# A nanobody against an AMP-binding enzyme C-terminal domain

The surface covered by this nanobody ran from a helix rich in charged side chains, across a strand with an acidic edge, to a loop carrying an exposed methionine. It belonged to an AMP-binding enzyme C-terminal domain-containing protein from Pseudomonadota. All the structures and binding outcomes described here were predicted by computer, and none was measured.

Target sequence: MIISGGYNVYPKEVEDILNELNQIDETAVFGIPDNDLGERVAAAIVMVKNEQFNQVEIETFVNNKLARYKQPRRYVVLDSLPRNTMGKVQKNELRSKFSRP

Starting nanobody: QVQLQESGGGLVEAGGSLRLSCLGSGLTFSFSRMGWFRQAPGKEREFVASIRWKSGITNYADSVKGRFTISRDNAKNTVYLQMSSLKPEDTAVYYCAGMGTSDDTVWGQGTQVTVSS

The predicted pose of the binder on its target:
């Protein structure tokens, strides 16, 4: 659970919406520190091969499906998501790598 | 809720082949990866192979590269493991795994594979 500006944001709800996009192979939603919000919503995106990342296109889709406070305020494009030996995404590694104080 | 059901396990001689299947069923199929893990007696569960559900990109444990092939059929919600050149050390319970990004891995019940010398 991410707490952004006093609102509860559940990563799975945001991930399920992002995964409706055929150009997104995998995605992970996580919180990163934010001076104003406490946390802001971030999304790591793995694109399907030969698909171009287009943040405006993705944001337009998300804006039609999610309340504004749930929407990612940062996108990062990765070749793969970090996973442990049991296949679980390591969101702590994503937070460490992409946090900006 | 998604349930995973493995089939195709059994007893086979060394050098033989088996094909495992895993059928996913339930209201929402939301895994970004599916895969196979195995557990031999007295050992921890270990990764065997995975496939990215949308792209079909595969990954294999070193111990099975060149012998095992993972594939999937998106329309049937099914993942397969074709096992060839089987060795006694491949003897294990094989588990199908559905891997999301926020949820815990969903496991099947397992299917026994026994490779005799």
């Amino acid at each position: 659970m991410i707490i952004s500006g006093g609102y509860n944001v559940y990563p799975k709800e945001v991930e399920d919406i992002l995964n409706e996009l055929n150009q997104i192979d995998e995605t992970a939603v996580f919180g990163i520190p934010d001076n104003d919000l406490g946390e802001r919503v971030a999304a790591a995106i793995v694109m399907v091969k030969n698909e171009q990342f287009n943040q405006v296109e993705i944001e337009t889709f998300v804006n039609n499906k999610l309340a504004r406070y749930k929407q990612p305020r940062r996108y990062v494009v990765l070749d793969s998501l970090p996973r442990n030996t049991m296949g679980k995404v390591q969101k702590n590694e994503l937070r460490s790598k992409f946090s900006r104080p | 809720q998604v349930q995973l059901q493995e089939s195709g396990g059994g007893l086979v001689e060394a050098g033989g082949s088996l094909r495992l299947s895993c059928l996913g069923s339930g209201l929402t199929f939301s895994f970004s990866r599916m895969g196979w893990f195995r557990q031999a007696p007295g050992k921890e569960r270990e990764f065997v192979a995975s496939i990215r559900w949308k792209s079909g990109i595969t990954n294999y444990a070193d111990s099975v590269k060149g012998r095992f092939t993972i594939s999937r059929d998106n329309a049937k919600n099914t993942v397969y493991l074709q096992m060839s050149s089987l060795k006694p050390e491949d003897t294990a319970v094989y588990y199908c795994a559905g891997m999301g990004t926020s949820d815990d891995t969903v496991w099947g019940q397992g299917t026994q594979v026994t490779v005799s010398s």

Residues are numbered sequentially along each chain, without an antibody numbering scheme. Each mutant was built on the best design so far and compared with it.

## CDR3 at the helix, CDR2 at the acidic edge

The first change, D103→N in CDR3, replaced an aspartate that formed a salt bridge with target K12. The mutant came out ahead in the prediction and became the best design so far. N103 only grazed target K88, while binder T101 gained a backbone hydrogen bond to target K91 and binder D104 left K88. Removing one of the adjacent negative charges may have let the loop settle more comfortably.

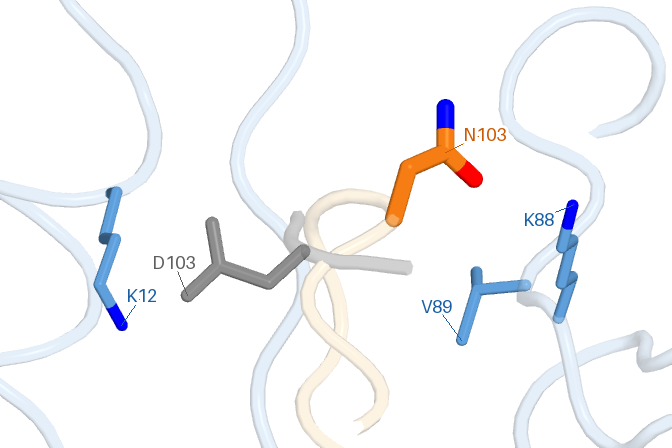
D103→N near target K12, K88 and V89, with the old side chain gray, the new one orange and target residues blue. Only one of the repeated predictions is pictured each time, with dashes for its possible hydrogen bonds; the description keeps to bonds found in a majority of the models.

In CDR2, S55→N changed a serine that hydrogen-bonded to target D25 through both backbone and side chain. It was predicted to be very harmful. Asparagine still bonded to D25, but the backbone bond disappeared, suggesting that a small residue let this turn approach the carboxylate closely.

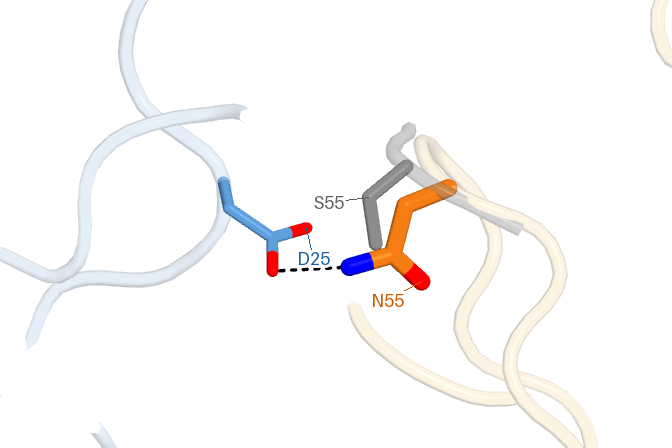
S55→N beside target D25.

S102→Y replaced a CDR3 serine that rested against target K12 and hydrogen-bonded to target E15 and K91. This mutant came out far behind in the prediction. Tyrosine lay against target P11 and K12 without those bonds, probably because its ring carried the hydroxyl too far out.

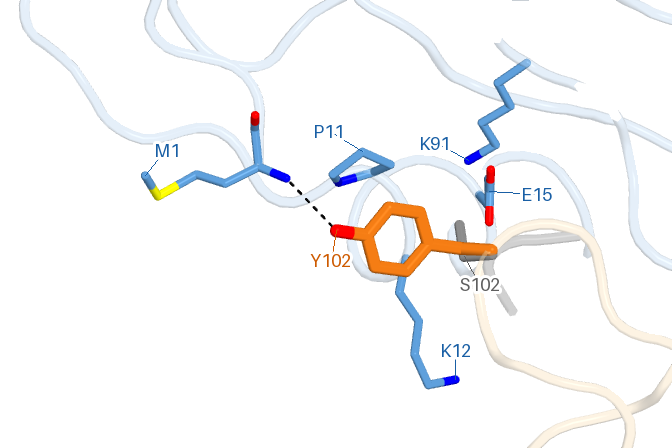
S102→Y with target P11, K12, E15 and K91.

Next door, T101→F changed a threonine that hydrogen-bonded to the target's E15 and T27 backbone and touched its A28 and V89. The prediction put it behind. Phenylalanine leaned on target E15, N19 and T27 but made no hydrogen bonds, apparently a poor trade in such polar surroundings.

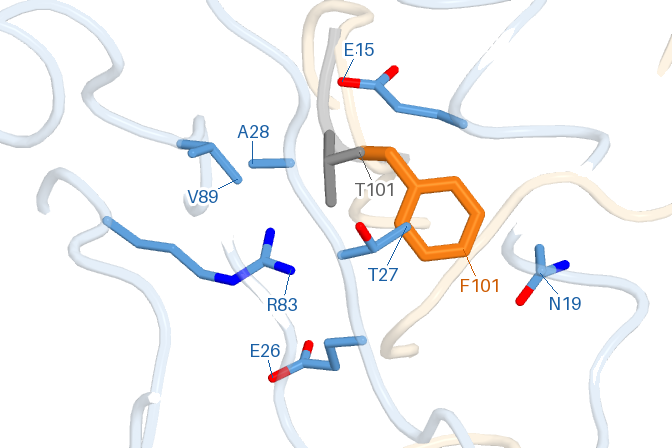
T101→F among target E15, N19, T27, A28 and V89.

## CDR1 and CDR2 around the start of the strand

S32→V and K54→V came together. Binder S32 had hydrogen-bonded to target E26 and R83, and binder K54 to the target backbone at N19, L21 and I24. The pair was predicted to be severely harmful, and the nanobody could not be placed reliably. Valine side chains cannot hydrogen-bond, which may explain the result, but the two effects could not be separated.

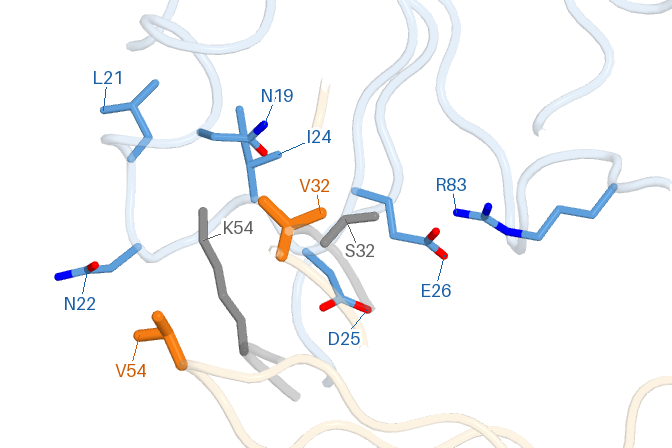
S32→V and K54→V with target N19, L21, I24, E26 and R83.

R33→K swapped a CDR1 arginine that formed a salt bridge with target E26 while lying against the positive target R83. The mutant came out behind in the prediction. Lysine stayed near R83 but lost E26, so it seemingly kept the repulsion without the compensating attraction.

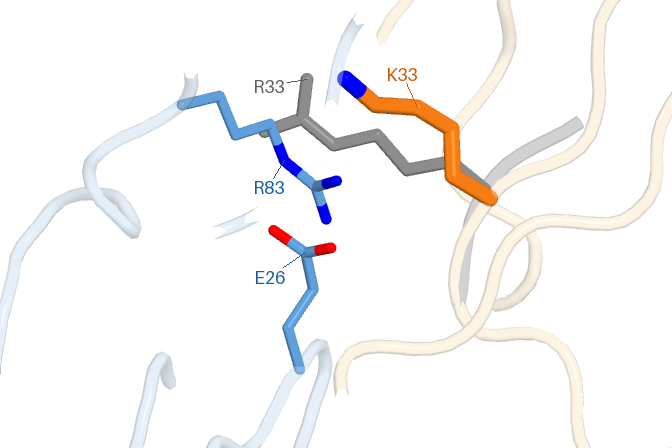
R33→K beside target E26 and R83.

K54→L changed only the binder lysine that bonded to the target's N19, L21 and I24 backbone. It fell far behind in the prediction, leaving no trustworthy structure of the complex. Lysine's ammonium group suits the free carbonyls at the end of a helix, and leucine presumably removed that anchor.

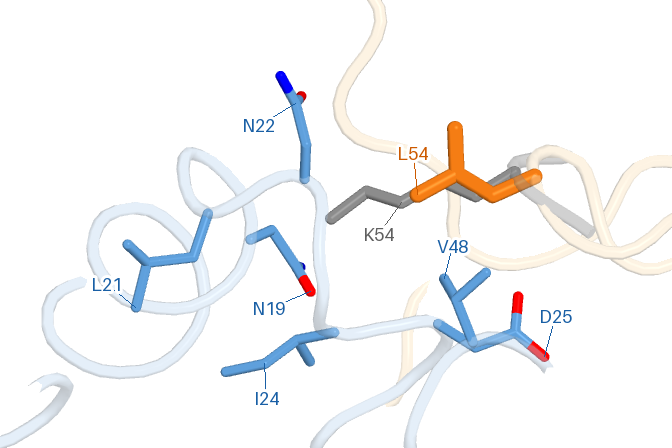
K54→L with target N19, L21, N22, I24 and D25.

## CDR3 and CDR1 between helix and strand

T101→S removed a methyl group from the binder threonine that sat among target E15, T27, A28 and V89. The change was predicted to be helpful and was carried forward. Serine lost the bond to E15 but kept those to the target's T27 backbone and K91. Taken with the phenylalanine result, this suggested a tight site suited to a small hydroxyl-bearing residue.

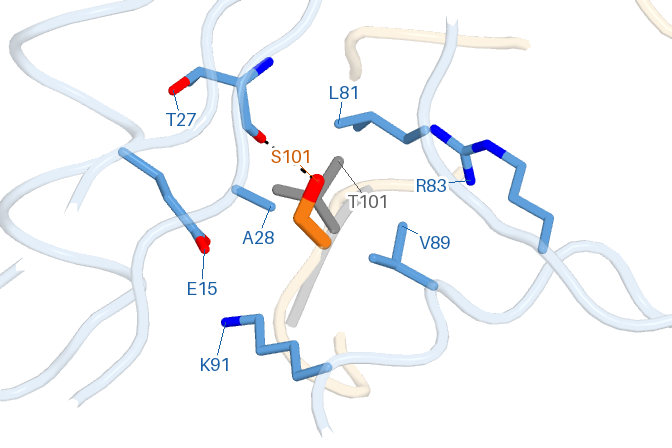
T101→S with target E15, T27, A28, V89 and K91.

In CDR1, S30→L replaced a serine that only brushed target K12, D16 and N19. The mutant came out about level in the prediction and was not kept. Leucine settled against D16 and N19, but a hydrocarbon probably had little to gain from these polar partners.

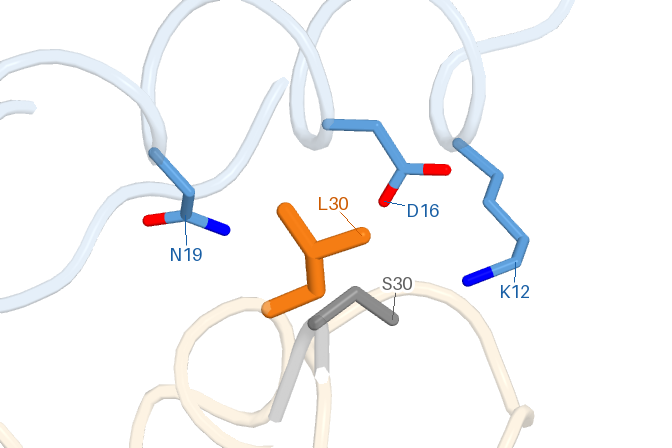
S30→L near target K12, D16 and N19.

S101→F and N103→P altered CDR3 together. The serine had bonded to the target's T27 backbone and K91, while the asparagine lightly touched target K88. The prediction placed this mutant far behind, with no dependable binding position. Phenylalanine had already fared poorly at this site and proline may have strained the loop, though its share was unknown.

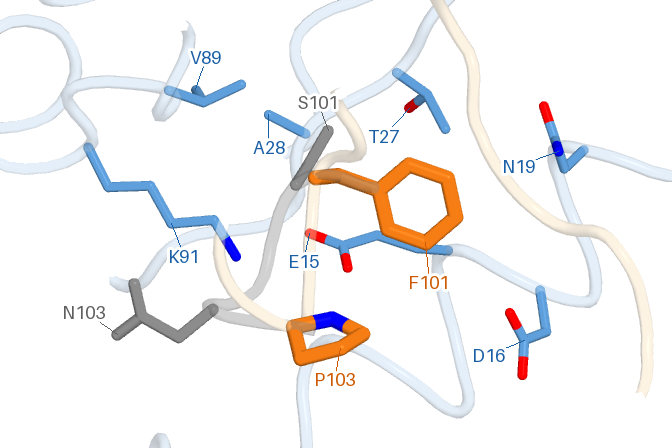
S101→F and N103→P with target E15, T27, V89 and K91.

D104→K reversed the charge of a CDR3 aspartate that by now formed a salt bridge with target K12. It was predicted to be harmful. The new lysine found no lasting partner, and binder S101 lost its backbone bond to target K91. A positive charge likely fitted poorly among the target's lysines.

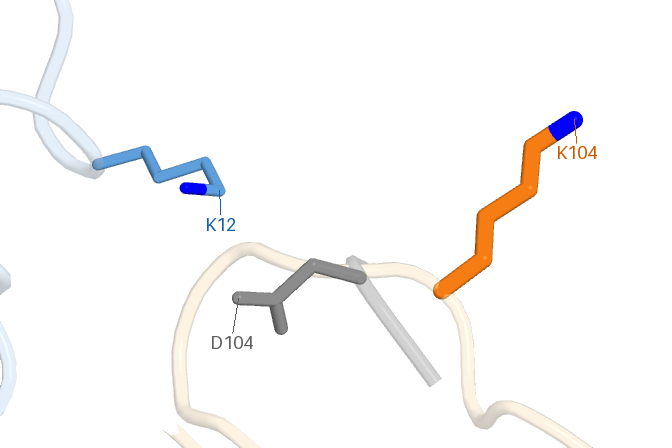
D104→K beside target K12.

S32→Q lengthened a CDR1 residue that touched and hydrogen-bonded to target E26. This one came out ahead in the prediction and became the best design so far. Glutamine lay against target N19 and E26 and hydrogen-bonded to the backbone of target T27. Its longer reach to the strand was the likely benefit.

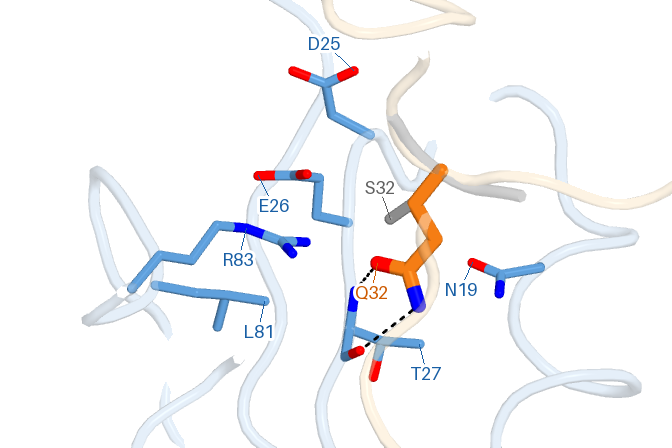
S32→Q with target N19, E26, T27 and R83.

## The helix end and the neighborhood of target R83

K54→P and G100→S changed the binder lysine that capped the target helix and a CDR3 glycine whose backbone bonded to target R83. Together they were predicted to be very harmful, and the nanobody's position became uncertain. Losing the lysine was a plausible cause, given the leucine result, but G100→S was never tested alone.

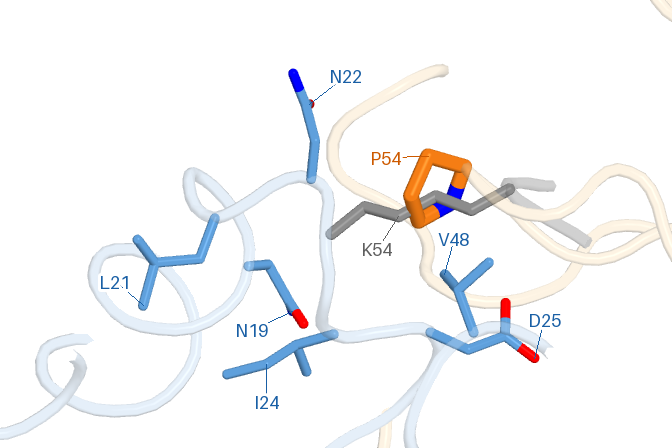
K54→P with target N19, L21, N22, I24 and D25.

R33→K returned alongside N103→K. The arginine had paired with target E26, and the asparagine at this stage hydrogen-bonded to target K88. The mutant came out far behind in the prediction. Binder K33 again lost E26, while binder K103 moved against target K12 and binder D104 lost its salt bridge there. Disrupting charge pairs in both loops may explain why the setback exceeded the earlier one from R33→K alone.

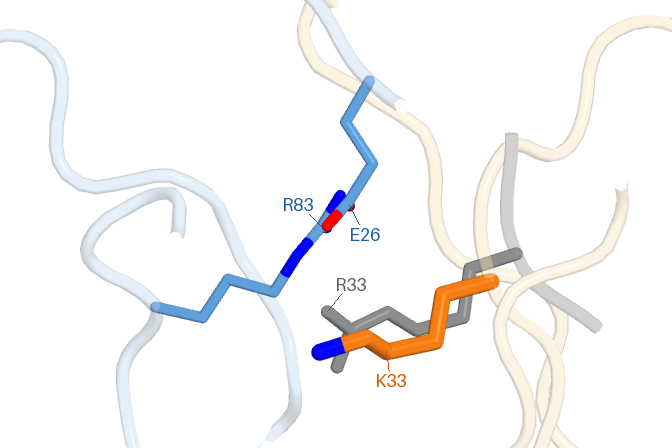
R33→K with target E26 and R83.

## The CDR1 rim

F29→S removed a binder aromatic ring that had no consistent contact with the target. The change was predicted to be harmless but offered no gain, so it was left out. Serine found no partner either, as expected for a position outside the interface.

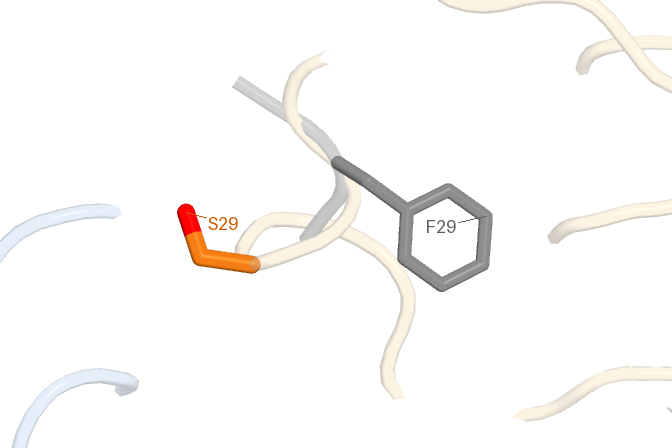
F29→S, with the old binder laid onto the new pose and no target residue close enough to draw.

S30→L and F31→P changed neighboring binder residues: the serine skimmed target N19, and the phenylalanine had no regular target partner. The pair came out ahead in the prediction, and both changes were kept. L30 made a backbone hydrogen bond to N19, P31 lightly touched it, and binder K54 gained contacts with target N19 and N22. Proline may have shaped the loop favorably, since leucine alone had been neutral in an earlier design, but the gain could have required both.

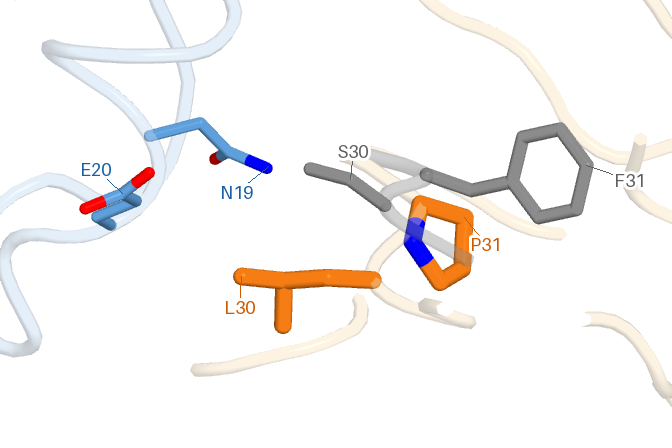
S30→L and F31→P near target N19 and E20.

## The charged partners of CDR3 and CDR2

D104→E lengthened the binder aspartate that paired with target K12 and sat near the negative target D16. The prediction put the mutant behind. Glutamate formed a salt bridge with target K88 instead. Both replacements at this position lost K12, suggesting that this particular pairing mattered beyond charge alone.

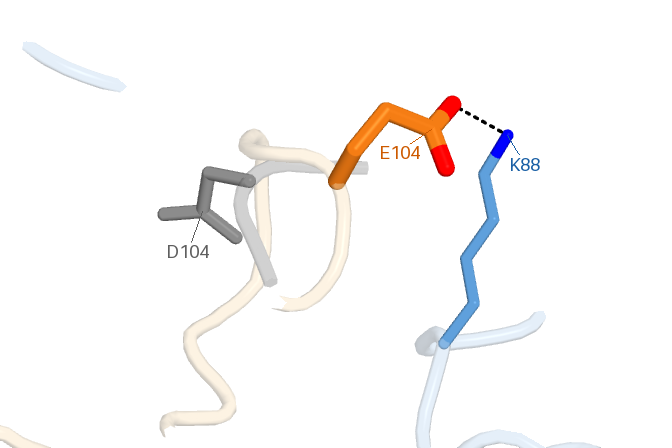
D104→E near target K88, with the old binder laid onto the new pose.

S55→L and S102→T replaced the binder serines that hydrogen-bonded to target D25 and to target E15 and K91, respectively. The combination was predicted to be strongly harmful, and no reliable arrangement of the complex emerged. Both sites had fared badly with larger residues before, so crowding was plausible, but neither change could be blamed individually.

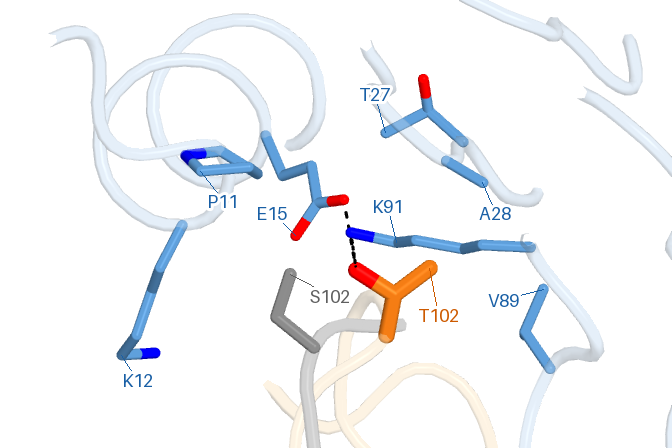
S102→T with target P11, K12, E15 and K91.

## The whole interface

The best design overall carried S30→L, F31→P, S32→Q, T101→S and D103→N. It came out far ahead of the starting nanobody in the prediction, with a confidently modelled interface.

Final sequence: QVQLQESGGGLVEAGGSLRLSCLGSGLTFLPQRMGWFRQAPGKEREFVASIRWKSGITNYADSVKGRFTISRDNAKNTVYLQMSSLKPEDTAVYYCAGMGSSNDTVWGQGTQVTVSS

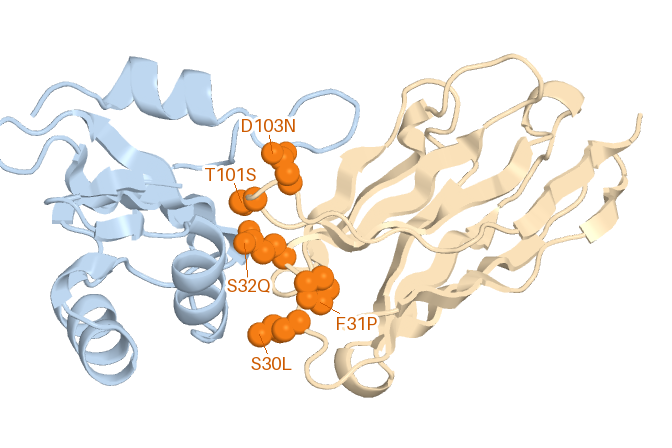
The final complex, with the target pale blue, the binder pale orange and side chains that differ from the start as orange spheres.

Against this target, the predictions favored polar side chains of the right length. On the binder, that meant lysine at 54 for the backbone at the end of the target helix, arginine at 33 for target E26, aspartate at 104 for target K12, and glutamine at 32 to reach the target's T27 backbone. Small serines were preferred at binder positions 55, 101 and 102, facing target D25, T27 and the E15–K91 pair, respectively. At the binder's margins, neutral asparagine at 103 and the leucine–proline pair at 30 and 31 were favored.

Binder R52 also formed salt bridges with target D25 and E26, and the nanobody's framework residues F37, R45 and W107 surrounded target M86, though none of these positions was varied.

The predictions argued against enlarging the interface serines, replacing binder K54 with a nonpolar residue, or reversing the charge at binder position 104. They also disfavored R33→K and D104→E, which kept the charge but lost the original partner.